Q: How does a small protein grip a surface where exposed strands offer backbone hydrogen bonds and hydrophobic patches lie among charged side chains? That is the problem posed by this chemotaxis protein from Oceanospirillaceae.

Target: MAEQTNQVACLRIPKDPNNLLLPNVSVAEVIPYKAPLKDSGPEWFKGFFTWRNTKVPVVSMELVNGEAELDVNERTRLAVINRLSDSAKFEFFAVLIKDLPTLVRVHEEDLKPEDGTTQASELSLAQLEQQVVVIPDLEKLEIMVNELA

Starting binder, 87 residues: VEFFDLDDYDSLAELYDSIREYFPDFDPSSEAFEIYFEEDGVYVARADEDEEEAERLLERLRARRGEYRERFYRLLRRARRRRRRRR

Predicted structure:
Amino acid sequence: MAEQTNQVACLRIPKDPNNLLLPNVSVAEVIPYKAPLKDSGPEWFKGFFTWRNTKVPVVSMELVNGEAELDVNERTRLAVINRLSDSAKFEFFAVLIKDLPTLVRVHEEDLKPEDGTTQASELSLAQLEQQVVVIPDLEKLEIMVNELA
Amino acid sequence: VEFFDLDDYDSLAELYDSIREYFPDFDPSSEAFEIYFEEDGVYVARADEDEEEAERLLERLRARRGEYRERFYRLLRRARRRRRRRR
Repeated sequence: MAEQTNQVACLRIPKDPNNLLLPNVSVAEVIPYKAPLKDSGPEWFKGFFTWRNTKVPVVSMELVNGEAELDVNERTRLAVINRLSDSAKFEFFAVLIKDLPTLVRVHEEDLKPEDGTTQASELSLAQLEQQVVVIPDLEKLEIMVNELA
Repeated sequence: VEFFDLDDYDSLAELYDSIREYFPDFDPSSEAFEIYFEEDGVYVARADEDEEEAERLLERLRARRGEYRERFYRLLRRARRRRRRRR
């Protein structure tokens, strides 16, 4: 019953040039790459796959940012993101990621602000343990994938 | 339903290895298993054996996701405010 409100369990997701940081509860699951099926749409939308009996759109954060797309290989994963808003058109969306995340408990004192420009898929920058991390803009990504419904 | 403490692992690779020691047929892409990332750790349910327990867990997860997500963003905002006060 004494909860530590100054800390959060997180996933640190490998990405170049800086890793992503997300709270565990934003992620439904991290699964091996499944090739999505795409008929049409913007370059950052990689297609849909079926997971838990529902249609899941796949997003490349790199392509949202105007960066080079990840090479798909045996380490490639999909981070399946839980619906954030009641207005979301999909129960989940997935982010293409290059490798398995690490598990980290983030304490308030471990976080420091980081100056710099965020890219189109990015909410903010921070320092975690003297390393720059990116906080993805999950709300923006959810809004973007809603246009695919 | 089995629980795997977040503090025992540095990576999902380590976690998956531990899950496979308990469930040798574990496959994160299989519908036979469901994984739930929580504040205290990771829960793994075998869909055909743990249905009622998994459903109760899912209700708990849904009820608290917003709280833990908001806590994360609150920590970020507090860090930014502390920087300004220090300068």

A: It has to cover the greasy patches while finding partners for the polar groups it buries. All structures and outcomes here are computed by a model, and none is measured. Each design is compared with the parent sequence, the best so far.

Q: What about valine in place of the binder's Phe37, a strand residue lying against target Asn24, Ala28 and Glu29?

A: The modelled interface deteriorates sharply. Valine reaches only Asn24, probably being too short to cover the patch.

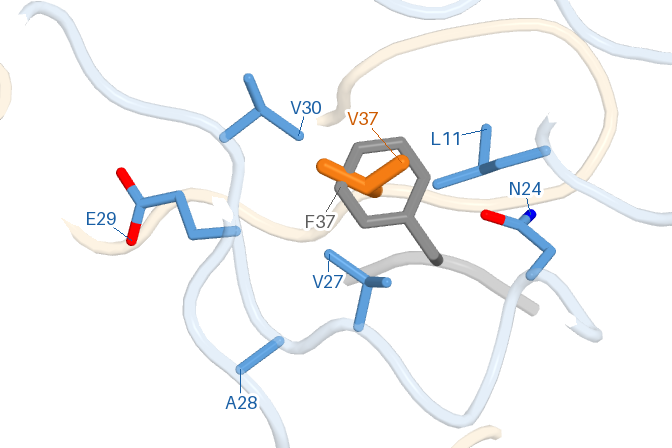
Valine in place of Phe37 near target Asn24, Ala28 and Glu29, with the old side chain gray, the new orange and target residues blue. Throughout, dashed lines are the polar contacts of just the one model drawn; some don't hold up in repeat predictions, and the text doesn't count them.

Q: On the binder's second helix, Arg71 forms a salt bridge with target Glu3 and hydrogen-bonds to the Gln4 and Gln7 backbone, while Arg80 grazes Pro113. Suppose isoleucine goes in place of Arg71 and lysine in place of Arg80?

A: That is a much poorer predicted binder. The pose shifts, with isoleucine meeting target Pro23 and Val25. Losing arginine's polar anchors is a likely cause.

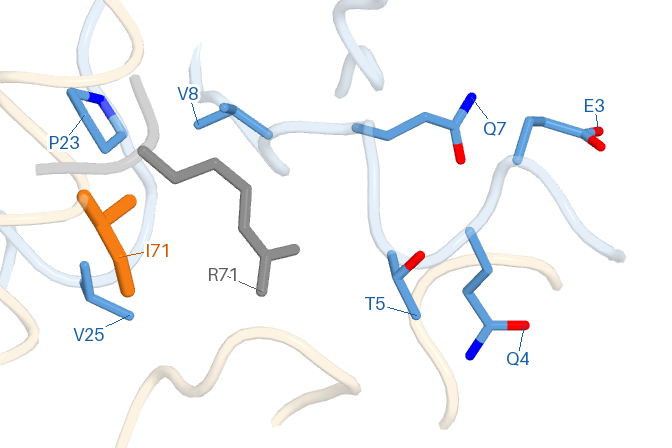
Isoleucine in place of Arg71, with target Glu3, Gln7, Pro23 and Val25.

Q: And methionine in place of Arg71, with glutamine in place of Arg82, which binds target Glu108 and the Leu111 backbone?

A: The modelled interface deteriorates greatly. Methionine keeps only target Val8, and glutamine hardly reaches Glu108. Two salt bridges vanish together, so either could be responsible.

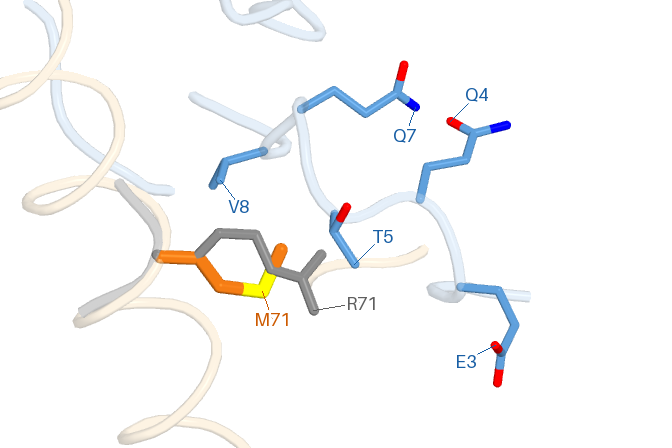
Methionine in place of Arg71, with target Glu3, Gln7 and Val8.

Q: Binder Leu6, in a loop, contacts target Ala9 and Leu103; helical Leu75 contacts Asn6, Gln7 and Glu108. What of threonine in place of Leu6 and glutamate in place of Leu75?

A: This makes a poorer predicted binder. Threonine loses target Ala9, and the glutamate sits near Glu108, suggesting repulsion on top of thinner packing.

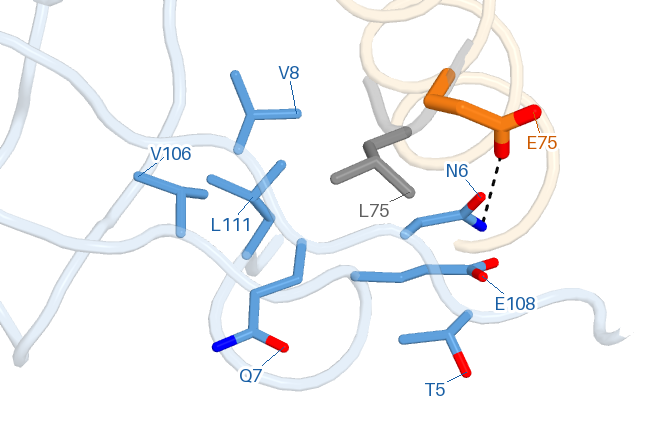
Glutamate in place of Leu75, with target Asn6, Gln7 and Glu108.

Q: In the binder's loops, Asp7 pairs with target Arg105 and Glu31 brushes Arg52. How about glutamate in place of Asp7 and leucine in place of Glu31?

A: The modelled interface deteriorates markedly. Leucine scarcely meets the target, and the glutamate touches Arg105 without a salt bridge. That pairing may depend on length as well as charge.

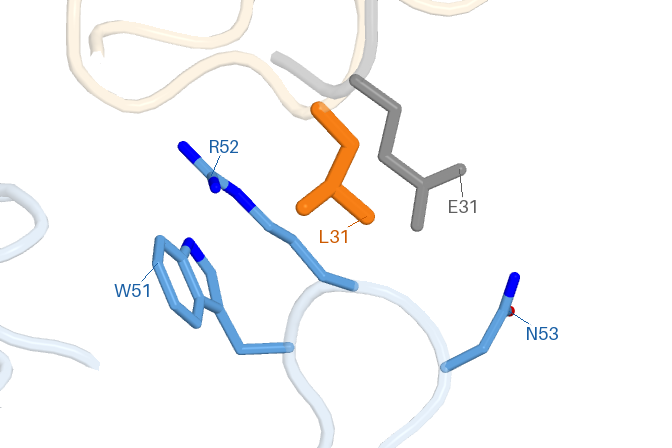
Leucine in place of Glu31, with target Trp51, Arg52 and Asn53.

Q: What about glutamine in place of Asp7, plus lysine in place of Arg65, a helix residue resting on target Val25 and Asn82?

A: It is a far poorer predicted binder. The model cannot place it reliably, so there are no contacts to explain why.

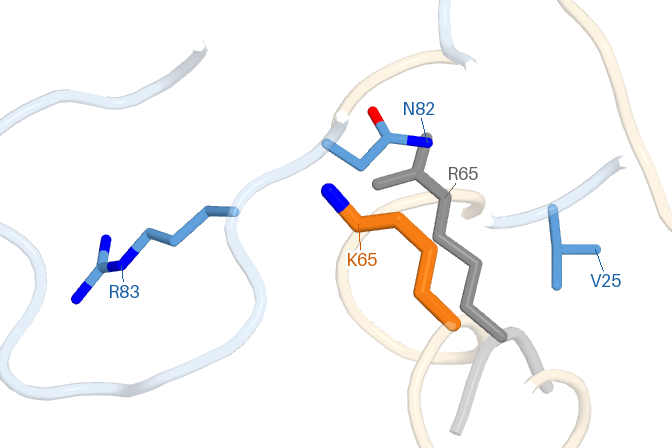
Lysine in place of Arg65, with target Val25, Asn82 and Arg83.

Q: And valine in place of Leu76, which reaches from the helix to target Leu111 and Ile135?

A: The modelled interface holds about level, and the parent sequence stays. Valine keeps only target Ile135, which apparently suffices.

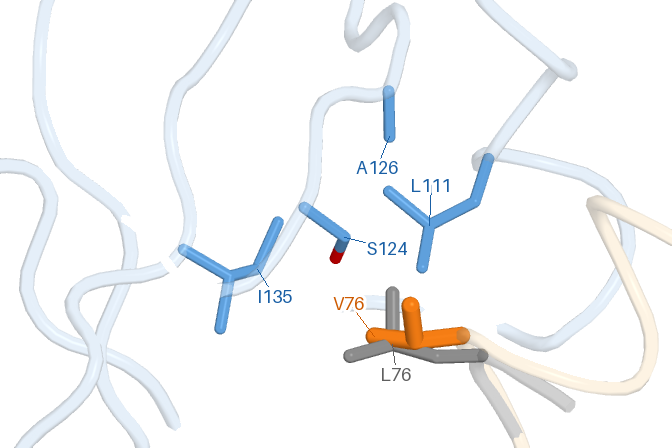
Valine in place of Leu76, with target Leu111 and Ile135.

Q: Binder Phe72 sits among target Val8, Cys10, Leu21, Pro23 and Ile135, and Arg78 pairs with Glu108. What follows from leucine in place of Phe72 and glutamate in place of Arg78?

A: A poorer predicted binder. Leucine falls short of target Ile135, and the glutamate faces the negative Glu108. Both plausibly cost something.

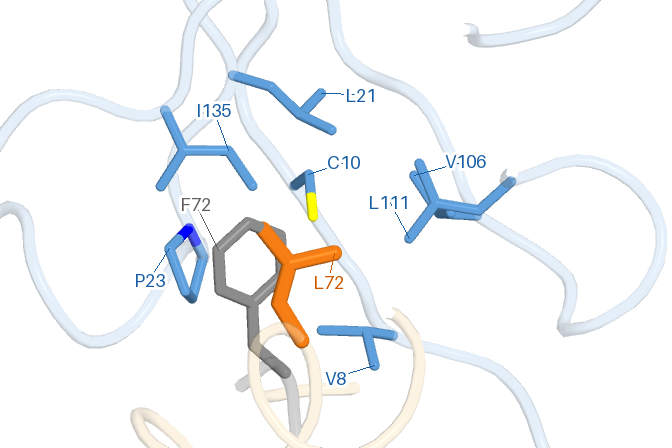
Leucine in place of Phe72, with target Val8, Cys10, Leu21, Pro23 and Ile135.

Q: The binder's loop residue Ser29 touches target Pro32, and the strand backbone at Glu38 bonds to Asn24. Suppose glycine goes in place of Ser29 and aspartate in place of Glu38?

A: The modelled interface improves greatly, and this becomes the parent sequence. Glycine makes a backbone hydrogen bond to target Glu29, while aspartate only skims Asn24. Glycine's flexibility may let the loop settle, though neither change is tested alone.

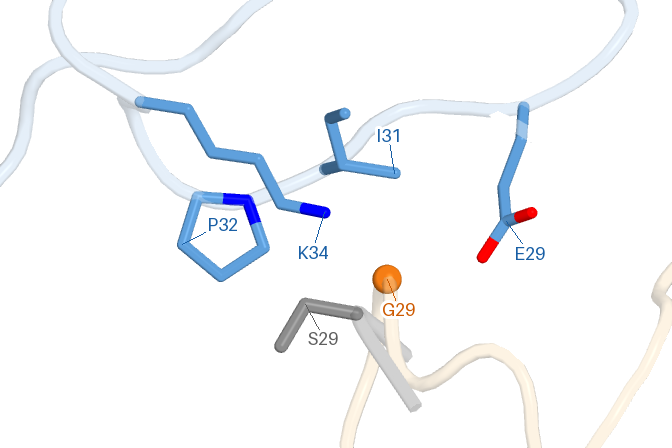
Glycine in place of Ser29, with target Glu29, Ile31 and Pro32.

Q: What about phenylalanine in place of Arg80, which barely reaches target Pro113 and Ser124?

A: Predicted binding is much the same, so the change is dropped. The ring covers target Lys112, Pro113 and Ala126, but binder Arg71 loses its bond to Gln7, perhaps offsetting the gain.

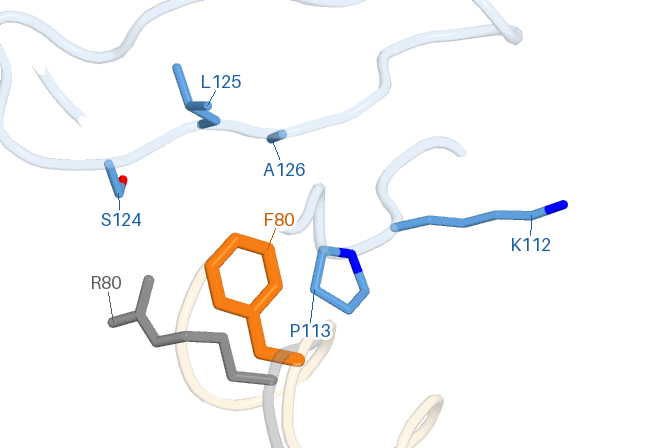
Phenylalanine in place of Arg80, with target Lys112, Pro113 and Ala126.

Q: Tyr16, on the binder's first helix, hydrogen-bonds to the target's Val30 backbone, and Phe37 still covers Asn24 and Ala28. How about tryptophan in place of Tyr16 and glutamine in place of Phe37?

A: The modelled interface deteriorates. Tryptophan trades the hydrogen bond for contact with target Leu100, and glutamine makes only glancing contacts. As with valine, the missing ring at 37 may matter.

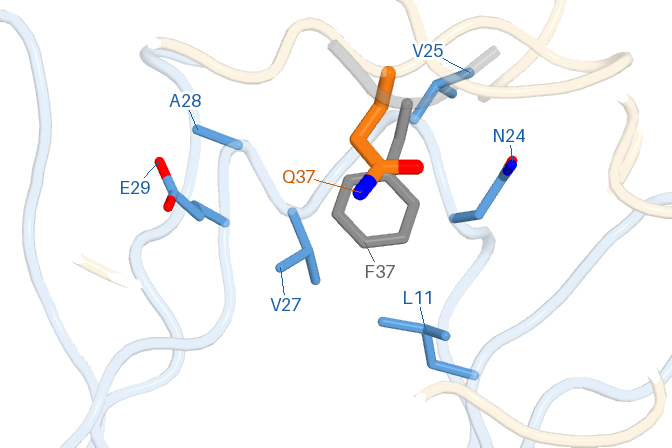
Glutamine in place of Phe37, with target Asn24, Val27 and Ala28.

Q: And phenylalanine in place of Leu6, which now touches just target Leu103?

A: This better predicted binder becomes the parent sequence. The ring spans target Ala9, Asn24 and Leu103, probably filling space that leucine leaves open.

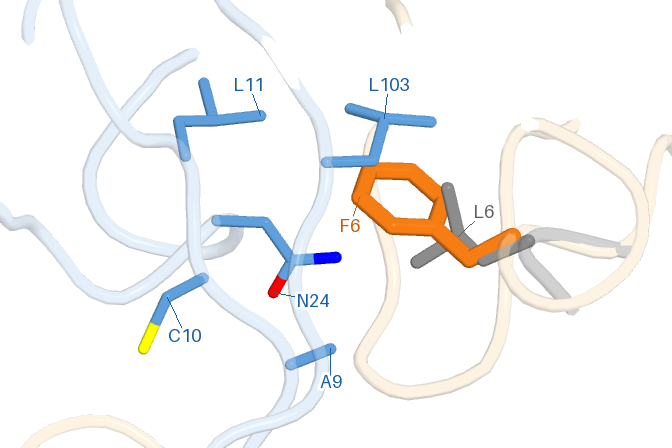
Phenylalanine in place of Leu6, with target Ala9, Asn24 and Leu103.

Q: What about phenylalanine in place of both Arg69, which leans on target Leu84, and Arg71, with its bonds to Glu3, Gln4 and Gln7?

A: The modelled interface deteriorates steeply. Phe69 adds target Pro23 and Ser26, and Phe71 lies along Thr5 to Val8, but packing seems unable to replace the lost polar bonds.

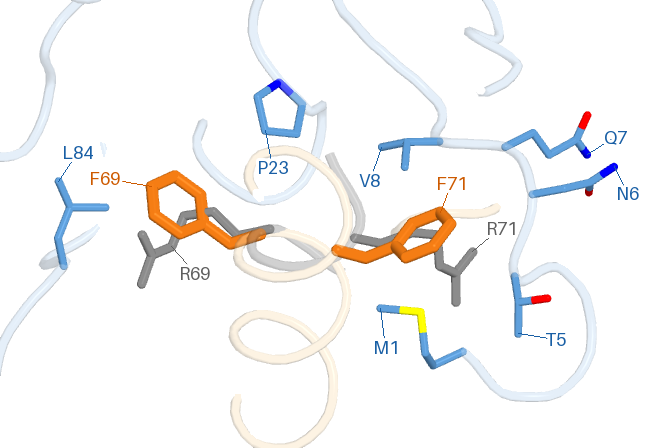
Phenylalanine in place of Arg69 and Arg71, with target Thr5, Gln7, Val8, Pro23 and Leu84.

Q: Binder Gly29 bonds to target Glu29, and Tyr36, on the strand, grazes Arg52. What of glutamate in place of Gly29 and leucine in place of Tyr36?

A: The result is a much poorer predicted binder. Leucine has no lasting target contact, and the glutamate, like the original serine, touches Pro32 without the backbone bond. A side chain here may prevent a close approach.

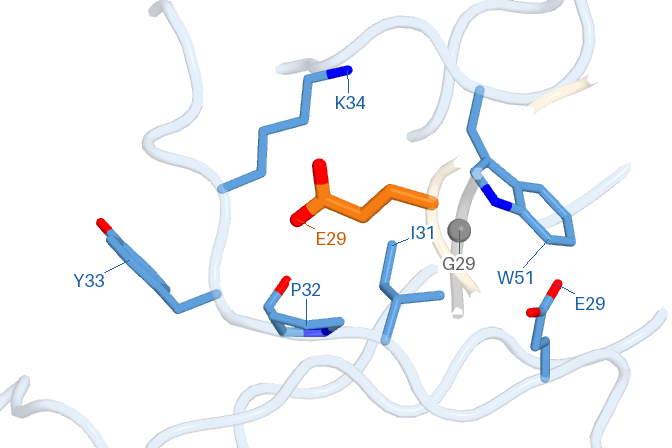
Glutamate in place of Gly29, with target Glu29, Pro32 and Lys34.

Q: Binder Glu39, in a loop, bonds to the target's Ala9 backbone and pairs with Arg105; Tyr9 brushes Leu103. Suppose valine goes in place of Tyr9 and phenylalanine in place of Glu39?

A: The modelled interface deteriorates. Valine settles against target Leu103, but the ring meets only Glu3, and binder Arg71 loses its hydrogen bonds. This spot likely needs a polar group.

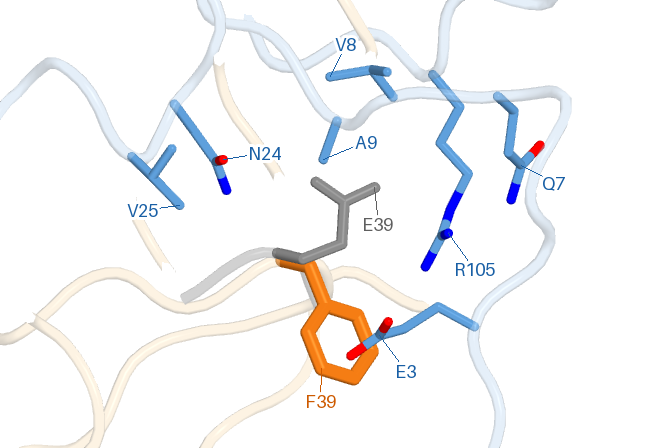
Phenylalanine in place of Glu39, with target Glu3, Ala9 and Arg105.

Q: And serine in place of Asp40, a loop residue just within reach of target Arg105?

A: Predicted binding hardly moves, and the parent sequence stands. Serine makes no stable target contact, so this position seems peripheral.

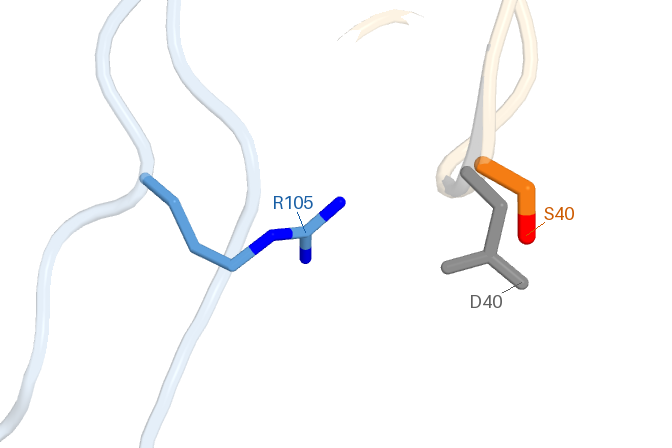
Serine in place of Asp40, with target Arg105.

Q: How about phenylalanine in place of Leu75, now against target Asn6, Gln7, Val8 and Glu108?

A: The modelled interface is essentially unchanged, so leucine stays. The ring adds target His107, but binder Arg82 loses its hydrogen bonds, possibly cancelling the benefit.

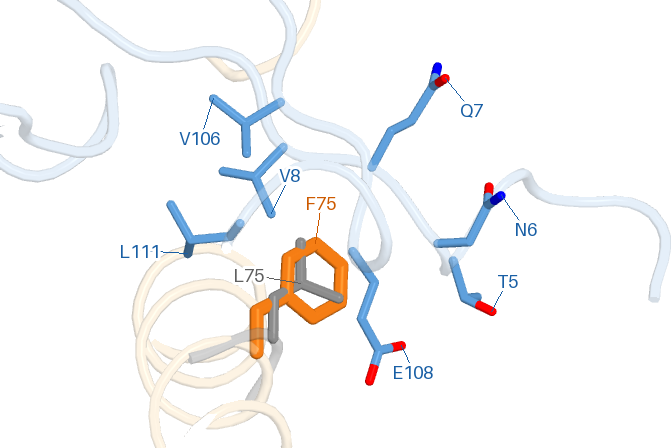
Phenylalanine in place of Leu75, with target Asn6, Gln7, Val8 and Glu108.

Q: The loop backbone at binder Asp10 bonds to target Leu103, and Glu39 still holds Ala9 and Arg105. What about arginine in place of Asp10 and asparagine in place of Glu39?

A: The modelled interface improves, and both changes are kept. Arginine preserves the backbone bond. Asn39 gives up the salt bridge but hydrogen-bonds to target Gln7, Ala9 and Arg105, while binder Arg69 gains a salt bridge with Glu139. The amide may suit this polar spot, though the credit cannot be divided.

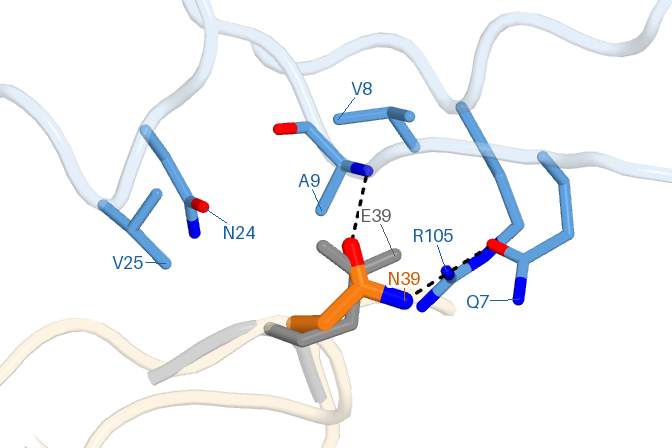
Asparagine in place of Glu39, with target Gln7, Ala9 and Arg105.

Q: Which design is best overall?

A: That one, a far better predicted binder than the start, with a confidently modelled interface. It carries Phe6, Arg10, Gly29, Asp38 and Asn39.

Final binder: VEFFDFDDYRSLAELYDSIREYFPDFDPGSEAFEIYFDNDGVYVARADEDEEEAERLLERLRARRGEYRERFYRLLRRARRRRRRRR

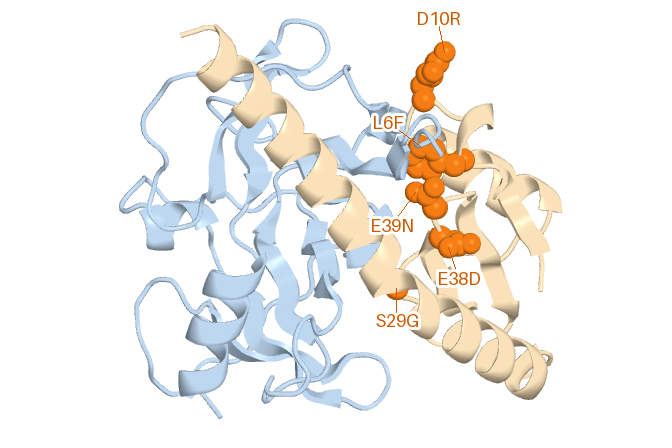
The final complex, with the target pale blue, the binder pale orange and side chains that differ from the start as orange spheres.

Q: So what does this target want from a binder?

A: The predictions favor aromatic rings at binder positions 6, over target Ala9 and Leu103, and 37, over Asn24 and Ala28. With less certainty, because the changes come in pairs, they favor Phe72 in the hydrophobic patch around target Leu21, glycine at 29, and a polar side chain such as asparagine at 39. The same caution applies to keeping Tyr16 and Arg71 bonded to target backbone, Asp7 beside target Arg105, and Arg78 and Arg82 near target Glu108 and Leu111.

Binder positions 40, 76 and 80 look more forgiving. The things to avoid are acids facing target Glu108, smaller side chains at binder position 37, and hydrophobic replacements that sacrifice the hydrogen bonds at 39 and 71.